# Mutating a minibinder against a bacterial four-helix bundle protein

The target is a bacterial four-helix bundle protein.

Target sequence: MELVVAVYQATSKFPQNEQYGLTSQLRRAAVSVPANIAEGAARNGSKEFLHFLGIASGSLSELDTLIDLSRQLGYLENTEELNGKIDDVGGLVMGLASSIRRKL

Starting binder sequence: DDDDDDDDEEEEEDRDDEERFLRRAAKRAAKEGKVLRFLKRLVADDDDEELRRLVRRLKKFLAPFASAIKELLSQ

Folding the sequences together gives this model.
Amino acid sequence: MELVVAVYQATSKFPQNEQYGLTSQLRRAAVSVPANIAEGAARNGSKEFLHFLGIASGSLSELDTLIDLSRQLGYLENTEELNGKIDDVGGLVMGLASSIRRKL
Amino acid sequence: DDDDDDDDEEEEEDRDDEERFLRRAAKRAAKEGKVLRFLKRLVADDDDEELRRLVRRLKKFLAPFASAIKELLSQ
Repeated sequence: MELVVAVYQATSKFPQNEQYGLTSQLRRAAVSVPANIAEGAARNGSKEFLHFLGIASGSLSELDTLIDLSRQLGYLENTEELNGKIDDVGGLVMGLASSIRRKL
Repeated sequence: DDDDDDDDEEEEEDRDDEERFLRRAAKRAAKEGKVLRFLKRLVADDDDEELRRLVRRLKKFLAPFASAIKELLSQ
């Protein structure tokens, strides 16, 4: 059960006029999280990994903001599950970064 | 700089941009072997149980990503 799939499913019912606006912004932010983590790890260096974890954290902050905006606009009714997924991944990213910083 | 032909091409360009973005993400996800080798090396020091737990969670988080992107591109 992935954050990306959950965001795509949640935005699938957004109005058509948001398809290249809010819908696209949410989906791109969601995809960027695992994409940046994977790229950082594939570069085979702890310093590079920390850098890409920071980028992923920025994408999570964007997701958090845009999910709240979508709820306020009435496009999403219950965001509890999405917020929980964002928090879980945020804790994972922060925990990894902290552990790696200790080993540098 | 050229604004004359933006109406219909703008929407088609947005659709193409989304597809290009997803293809780029799929390439980043396709490096699973390199990712797993790095994560294995990262936890080679067994003293850090929390890091090992976090790496297990990360593997689970990343594993379905490549498949999910391929599914999105096939639509």

All structures and outcomes described here are model predictions, and none is an experimental result.

## 1. F21->R and L58->M

With F21->R and L58->M included, the binder is predicted to fall far behind its parent, the starting design. In the parent, F21 on the first helix lies against target R28 and V31, while L58 on the second meets target I37, L92 and L96. The variant cannot be placed reliably. Arginine may be repelled by target R28, and flexible methionine may fit the nonpolar patch less well.

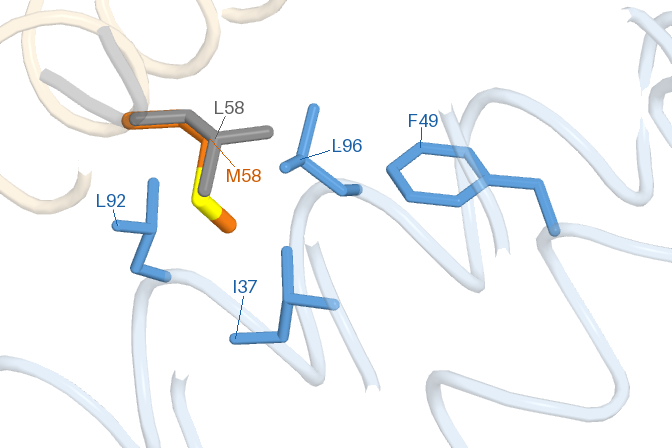
Binder L58->M beside target I37, F49, L92 and L96, with the old side chain in gray, the new in orange and target residues in blue. Only one of the repeated predictions is pictured each time, with dashes for its possible hydrogen bonds; some don't hold up in repeat predictions, and the text doesn't count them.

## 2. R41->T, F61->W and A68->P

The expectation is that R41->T, F61->W and A68->P greatly weaken binding. In the parent, first-helix R41 hydrogen-bonds to target N44, F61 covers target V33, P34 and V89, and A68 makes no lasting contact. No dependable complex emerges. Threonine is much shorter than arginine, tryptophan may crowd its site, and proline could distort the second helix.

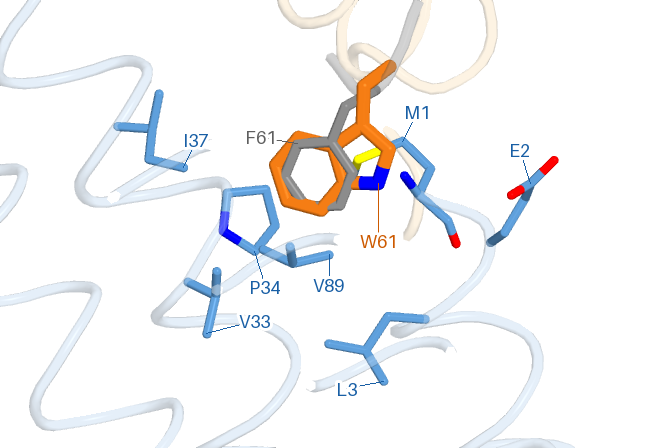
Binder F61->W among target residues including V33, P34, I37 and V89.

## 3. K34->R, L51->M and L62->F

The model suggests that K34->R, L51->M and L62->F leave affinity far lower than before. The parent's first helix sets K34 against target A42, and its second sets L51 against target S99 and K103 and L62 against target P34 and I37. The variant's position is uncertain. Each mutation preserves chemical class, so shape may be the difficulty, as when a rigid ring replaces L62.

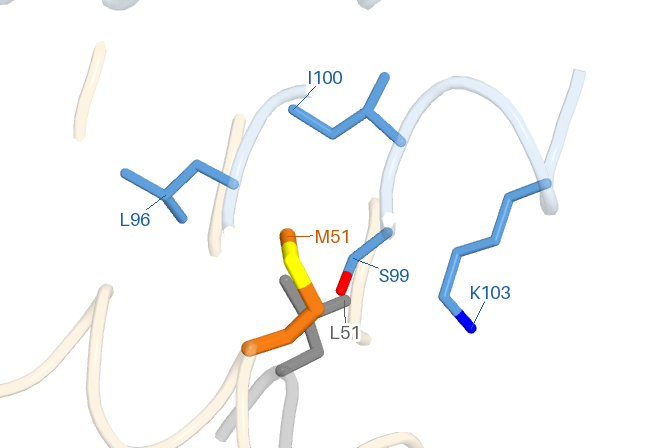
Binder L51->M near target L96, S99, I100 and K103, with the variant overlaid on the parent's pose.

## 4. D14->Q, F21->L and R28->K

For D14->Q, F21->L and R28->K on the binder, predicted binding is sharply down. All lie on the first helix. In the parent, D14 touches target Y20, and binder R28 rests on target A35, hydrogen-bonds to N36 and forms a salt bridge with E39. No trustworthy pose results. Lysine keeps the charge, whereas leucine gives up the flat ring that lies against target R28 and V31, a possible but unisolated cause.

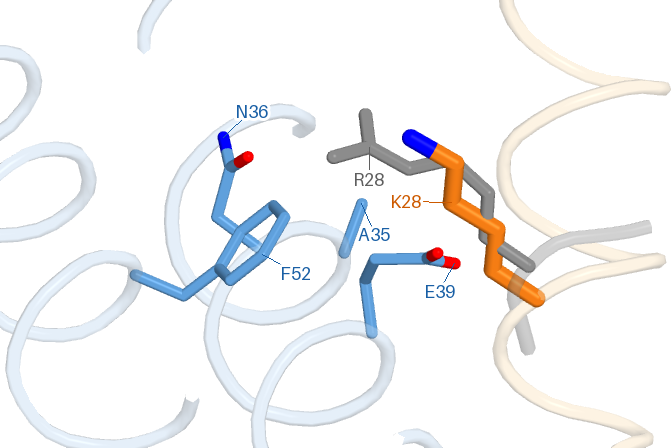
Binder R28->K beside target A35, N36, E39 and F52.

## 5. L22->S, R28->Y and F61->Y

As modelled, the combination of L22->S, R28->Y and F61->Y is a loss for binding. First-helix S22 gives up leucine's faint contact with target Y8 and V31. Binder Y28 touches target A38 but loses the polar bonds to N36 and E39. Y61 retains the phenylalanine's contacts and adds target M1, including a backbone hydrogen bond. Binder D17, E18 and F21 lose their interactions with target R28, so a loosened first helix may explain the decline.

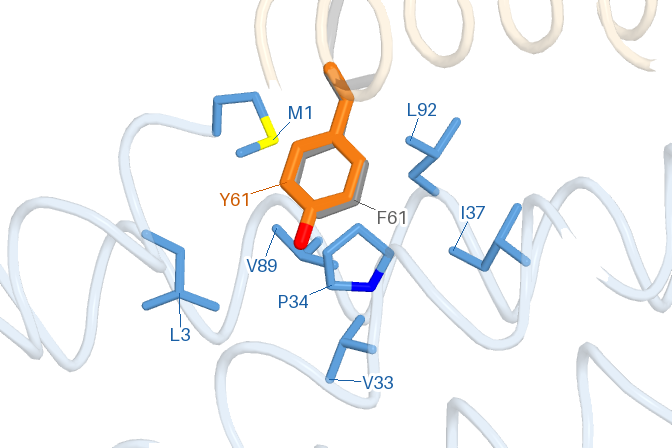
Binder F61->Y among target residues including M1, V33, P34 and V89.

## 6. E18->L and A68->P

Against this target, E18->L and A68->P are predicted to be a severe impairment. The parent's E18, on the first helix, hydrogen-bonds to target S24 and pairs with target R28. Leucine can do neither, and the proline again risks bending the second helix. Either could explain why the model finds no convincing arrangement.

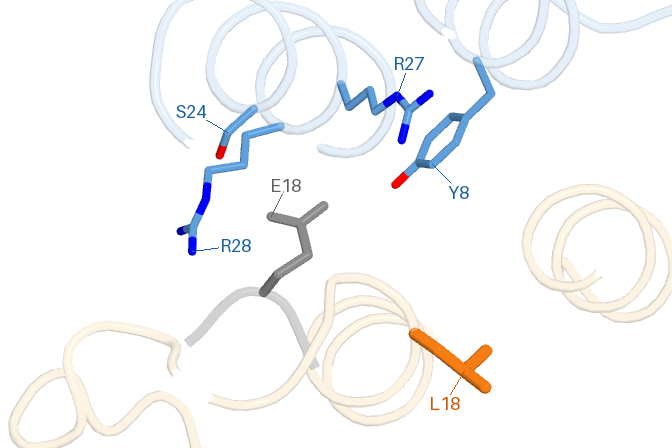
Binder E18->L near target Y8, S24, R27 and R28, with the variant superposed on the parent's pose.

## 7. R57->K and F65->Y

As long as it carries R57->K and F65->Y, the binder is expected to underperform the parent. On the second helix, R57 hydrogen-bonds to the backbone of target D88 and leans on L92, whereas K57 only grazes L92. Y65 keeps target P34 and A35 and exchanges nonpolar contact with V31 for hydrogen bonds to the V31 and A35 backbone. These apparently do not compensate, perhaps because a buried hydroxyl must first shed water.

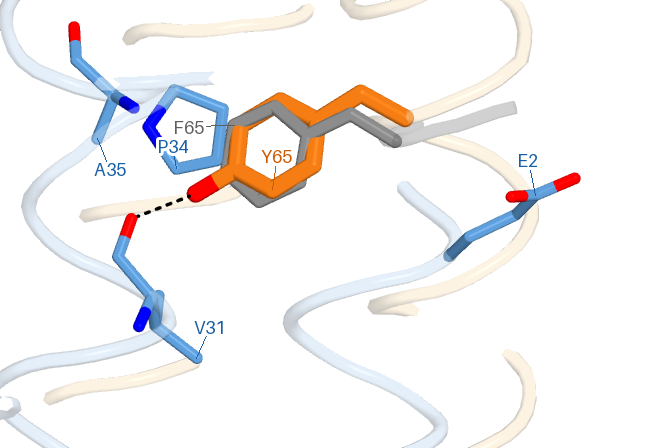
Binder F65->Y beside target E2, V31, P34 and A35.

## 8. L42->M and F65->D

The computed effect of L42->M and F65->D is to weaken binding greatly. In the parent, first-helix L42 contacts target F49 and I100, and F65 covers target V31, P34 and A35. The variant has no reliable placement. Methionine remains nonpolar, so the likelier cause is aspartate, a small charged group facing a hydrophobic surface.

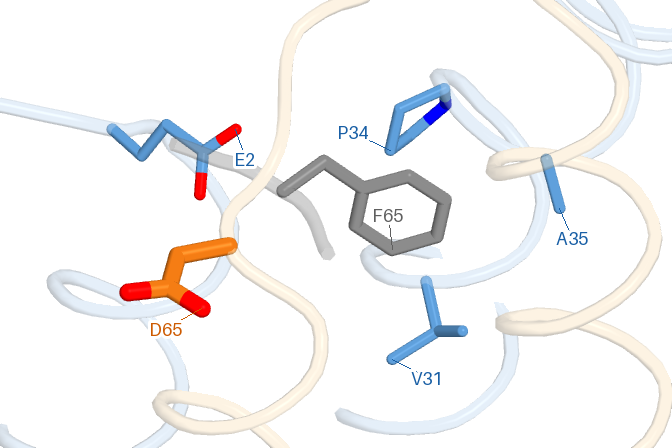
Binder F65->D near target E2, V31, P34 and A35, with the variant overlaid on the parent's pose.

## 9. E18->Q, R28->Q and F61->Q

According to the model, E18->Q, R28->Q and F61->Q leave affinity much lower. Neutral glutamine cannot reproduce the salt bridges from binder E18 to target R28 or from binder R28 to target E39, and it is a poor substitute for a ring over target V33, P34 and V89. No credible complex forms, and the effects cannot be separated.

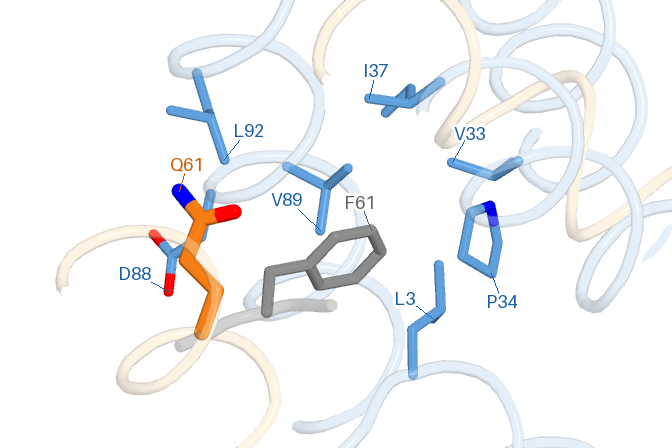
Binder F61->Q among target residues including V33, P34 and V89, with the variant placed in the parent's pose.

## 10. L58->Y and F61->K

With L58->Y and F61->K on the binder, predicted binding is far down on the parent's. These second-helix neighbours cover adjoining nonpolar surfaces around target I37, L92 and P34. The variant's pose is unresolved. Tyrosine may be too large for the leucine site, while lysine brings a charge where no opposite charge was in contact.

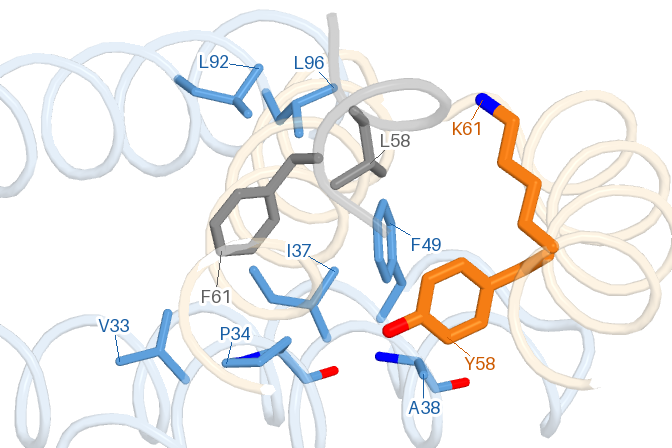
Binder L58->Y and F61->K near target residues including V33, P34, I37, L92 and L96, with the variant superposed on the parent's pose.

## 11. L22->P and F65->N

On the model's reading, L22->P with F65->N is a loss for binding. P22 has no stable target contact, and N65 leaves target V31, P34 and A35 to hydrogen-bond with target E2. Binder D14 loses target Y20, and D17 and E18 lose their bonds to target R28. Proline may disturb the first helix just as asparagine uncovers a hydrophobic patch.

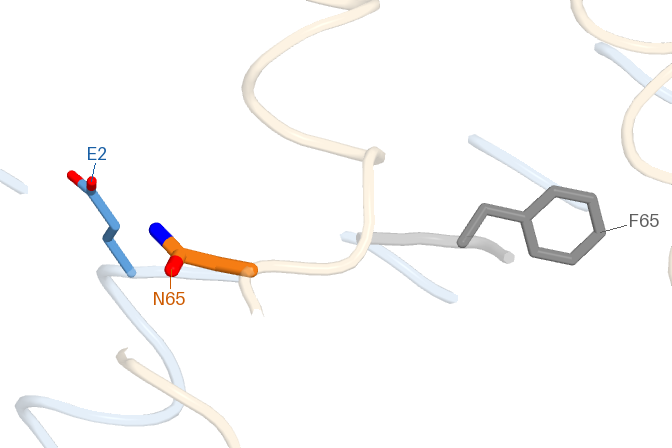
Binder F65->N beside target E2, with the old binder overlaid on the new pose.

## 12. D14->F and E32->G

Against this target, D14->F and E32->G are a predicted improvement. F14 meets target Y20, as the aspartate did, but offers a broader nonpolar face. G32 skims target A38, where the glutamate made no stable contact. Further along the first helix, V35 and L39 gain target F49 and F38 gains target S46, although D17's backbone hydrogen bond to target R28, V35's contact with A42 and R41's bond to N44 disappear. Removing a side chain may let the helix settle toward F49, but neither mutation can be credited alone. This variant becomes the parent.

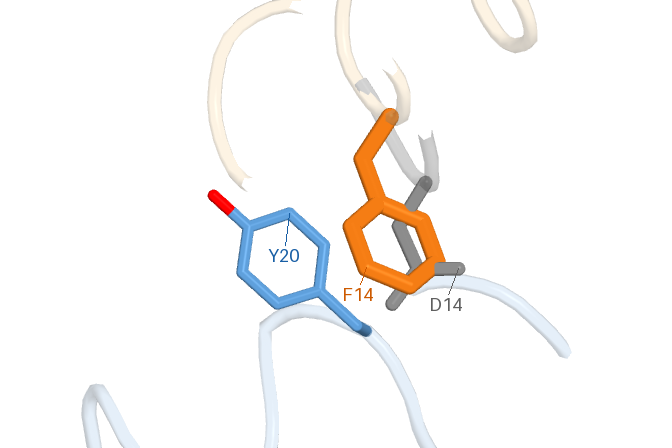
Binder D14->F beside target Y20.

## 13. D8->S and E18->D

Provided D8->S and E18->D are present, the binder is predicted to trail the new parent badly. First-helix position 8 stays clear of the target. D18 keeps the salt bridge with target R28 and adds a hydrogen bond to S24, yet binder V35 and L39 lose target F49, and F38 loses S46. The shorter acid may reach its partner only by shifting the helix.

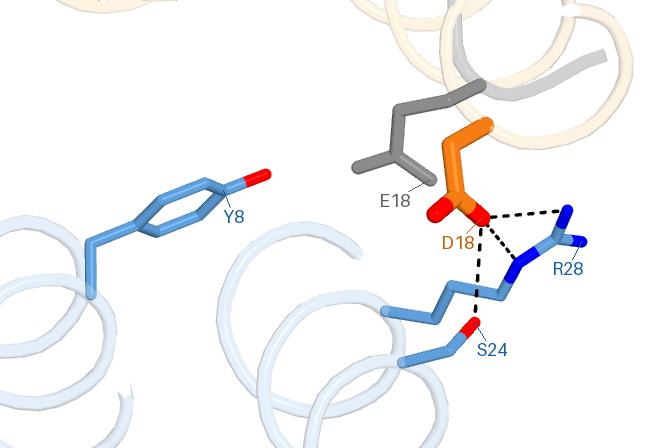
Binder E18->D beside target Y8, S24 and R28.

## 14. D1->S, E11->S and L39->I

The forecast is that D1->S, E11->S and L39->I weaken binding substantially. In the parent, terminal D1 has no lasting target contact, while on the first helix E11 brushes target Y20 and L39 rests against target F49. The model cannot settle on a pose. Isoleucine branches closer to the backbone and may fit F49 poorly, although it is not tested alone.

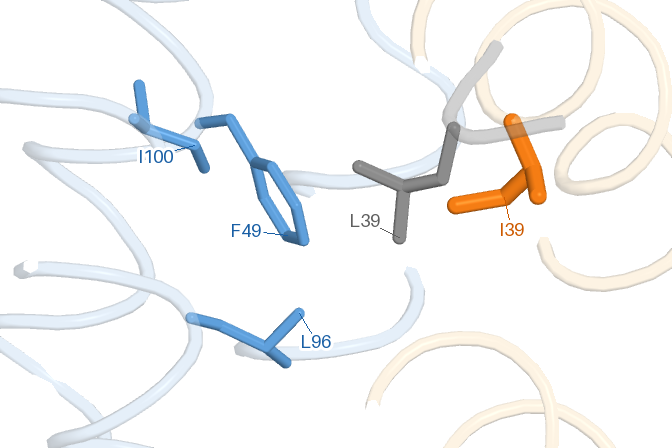
Binder L39->I near target F49, L96 and I100.

## 15. D2->N, E11->S and R28->K

The model suggests that D2->N, E11->S and R28->K leave affinity higher than before. N2, in the terminal loop, remains away from the target. S11 turns a glancing contact with target Y20 into a hydrogen bond. Binder K28 still lies against target A35 and E39, but without arginine's hydrogen bond to N36 or salt bridge to E39. The serine's bond may outweigh those losses. E11->S and R28->K also appear in variants 14 and 4 respectively, so their value seems to depend on the accompanying sequence. All three mutations are carried forward.

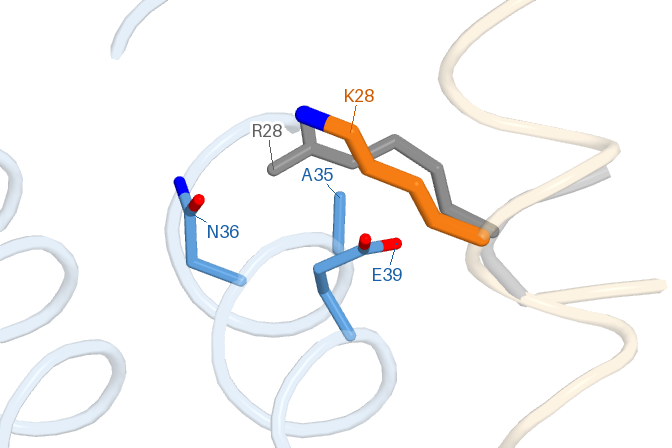
Binder R28->K beside target A35, N36 and E39.

## 16. E18->Q, L22->M and F65->M

For E18->Q, L22->M and F65->M on the binder, computed binding is steeply down from the updated parent's. Q18 replaces the salt bridge to target R28 with hydrogen bonds to R28 and S24, and M22 engages target Y8 and V31 more fully. M65 keeps target P34 and reaches M1 but abandons V4, V31 and A35. Binder V35 and L39 also lose target F49. The added contacts seem a poor exchange for the charge pair and hydrophobic coverage.

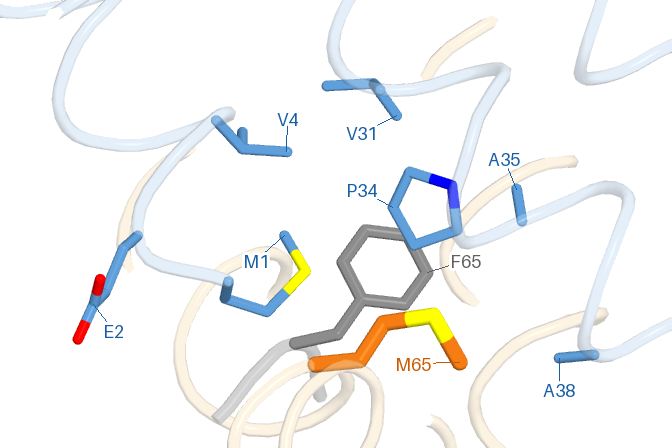
Binder F65->M among target residues including M1, V4, V31, P34 and A35.

## 17. E18->D and V35->A

As modelled, E18->D with V35->A is a large loss for binding. D18 again bonds to target S24 and R28. Binder A35 retains target A41 but no longer reaches A38 or F49. Binder S11 loses its hydrogen bond to target Y20, D17 its salt bridge to target R28, and L42 its contact with target K103. Both variants with D18 lose contact with F49, but here the smaller alanine offers an explanation of its own.

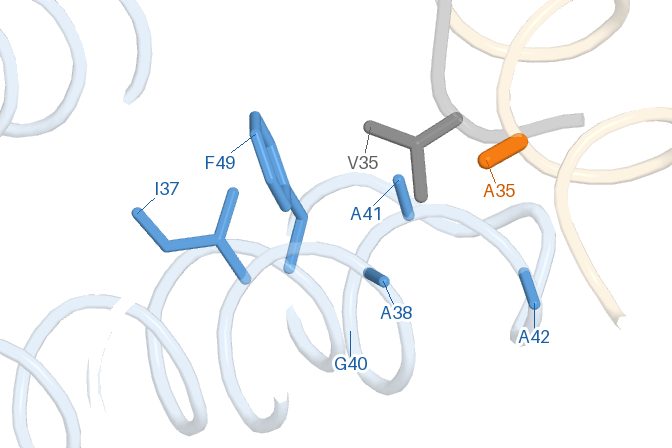
Binder V35->A among target residues including A38, A41 and F49.

## What the target asks of a binder

Variant 15 is the best design overall and is predicted to bind far better than the start, with a confidently modelled interface. It carries D2->N, E11->S, D14->F, R28->K and E32->G.

Final binder sequence: DNDDDDDDEESEEFRDDEERFLRRAAKKAAKGGKVLRFLKRLVADDDDEELRRLVRRLKKFLAPFASAIKELLSQ

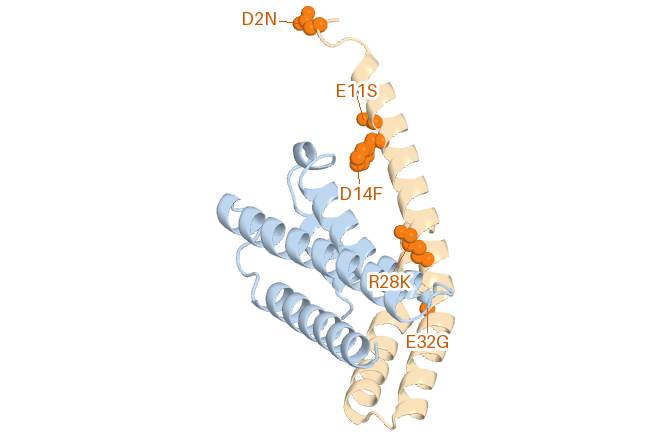
The final complex, with the target in pale blue, the binder in pale orange and side chains that differ from the start as orange spheres.

The predictions favor a hydrophobic core spanning both binder helices. On the second, L54 and L58 cover the surface around target L92 and L96, while F61, L62 and F65 surround target P34. On the first, F21 lies against target R28 and V31, and V35, F38 and L39 gather around target F49. Around this core, they favor a small hydrogen-bonding residue at binder position 11 and an aromatic at 14, both facing target Y20, with glycine at 32. Acidic D17 and E18 meet target R28, acidic D46, D48 and E50 meet target R102 or K103, basic K31 meets target E39, and R57 reaches the backbone of target D88.

The predictions disfavor replacing phenylalanine at binder positions 21, 61 or 65, shortening or neutralizing E18, giving up contact with target F49, and placing proline within either helix. New hydrogen bonds do not appear to repay lost hydrophobic contact. Because every variant combines mutations, these preferences are inferences from groups of changes.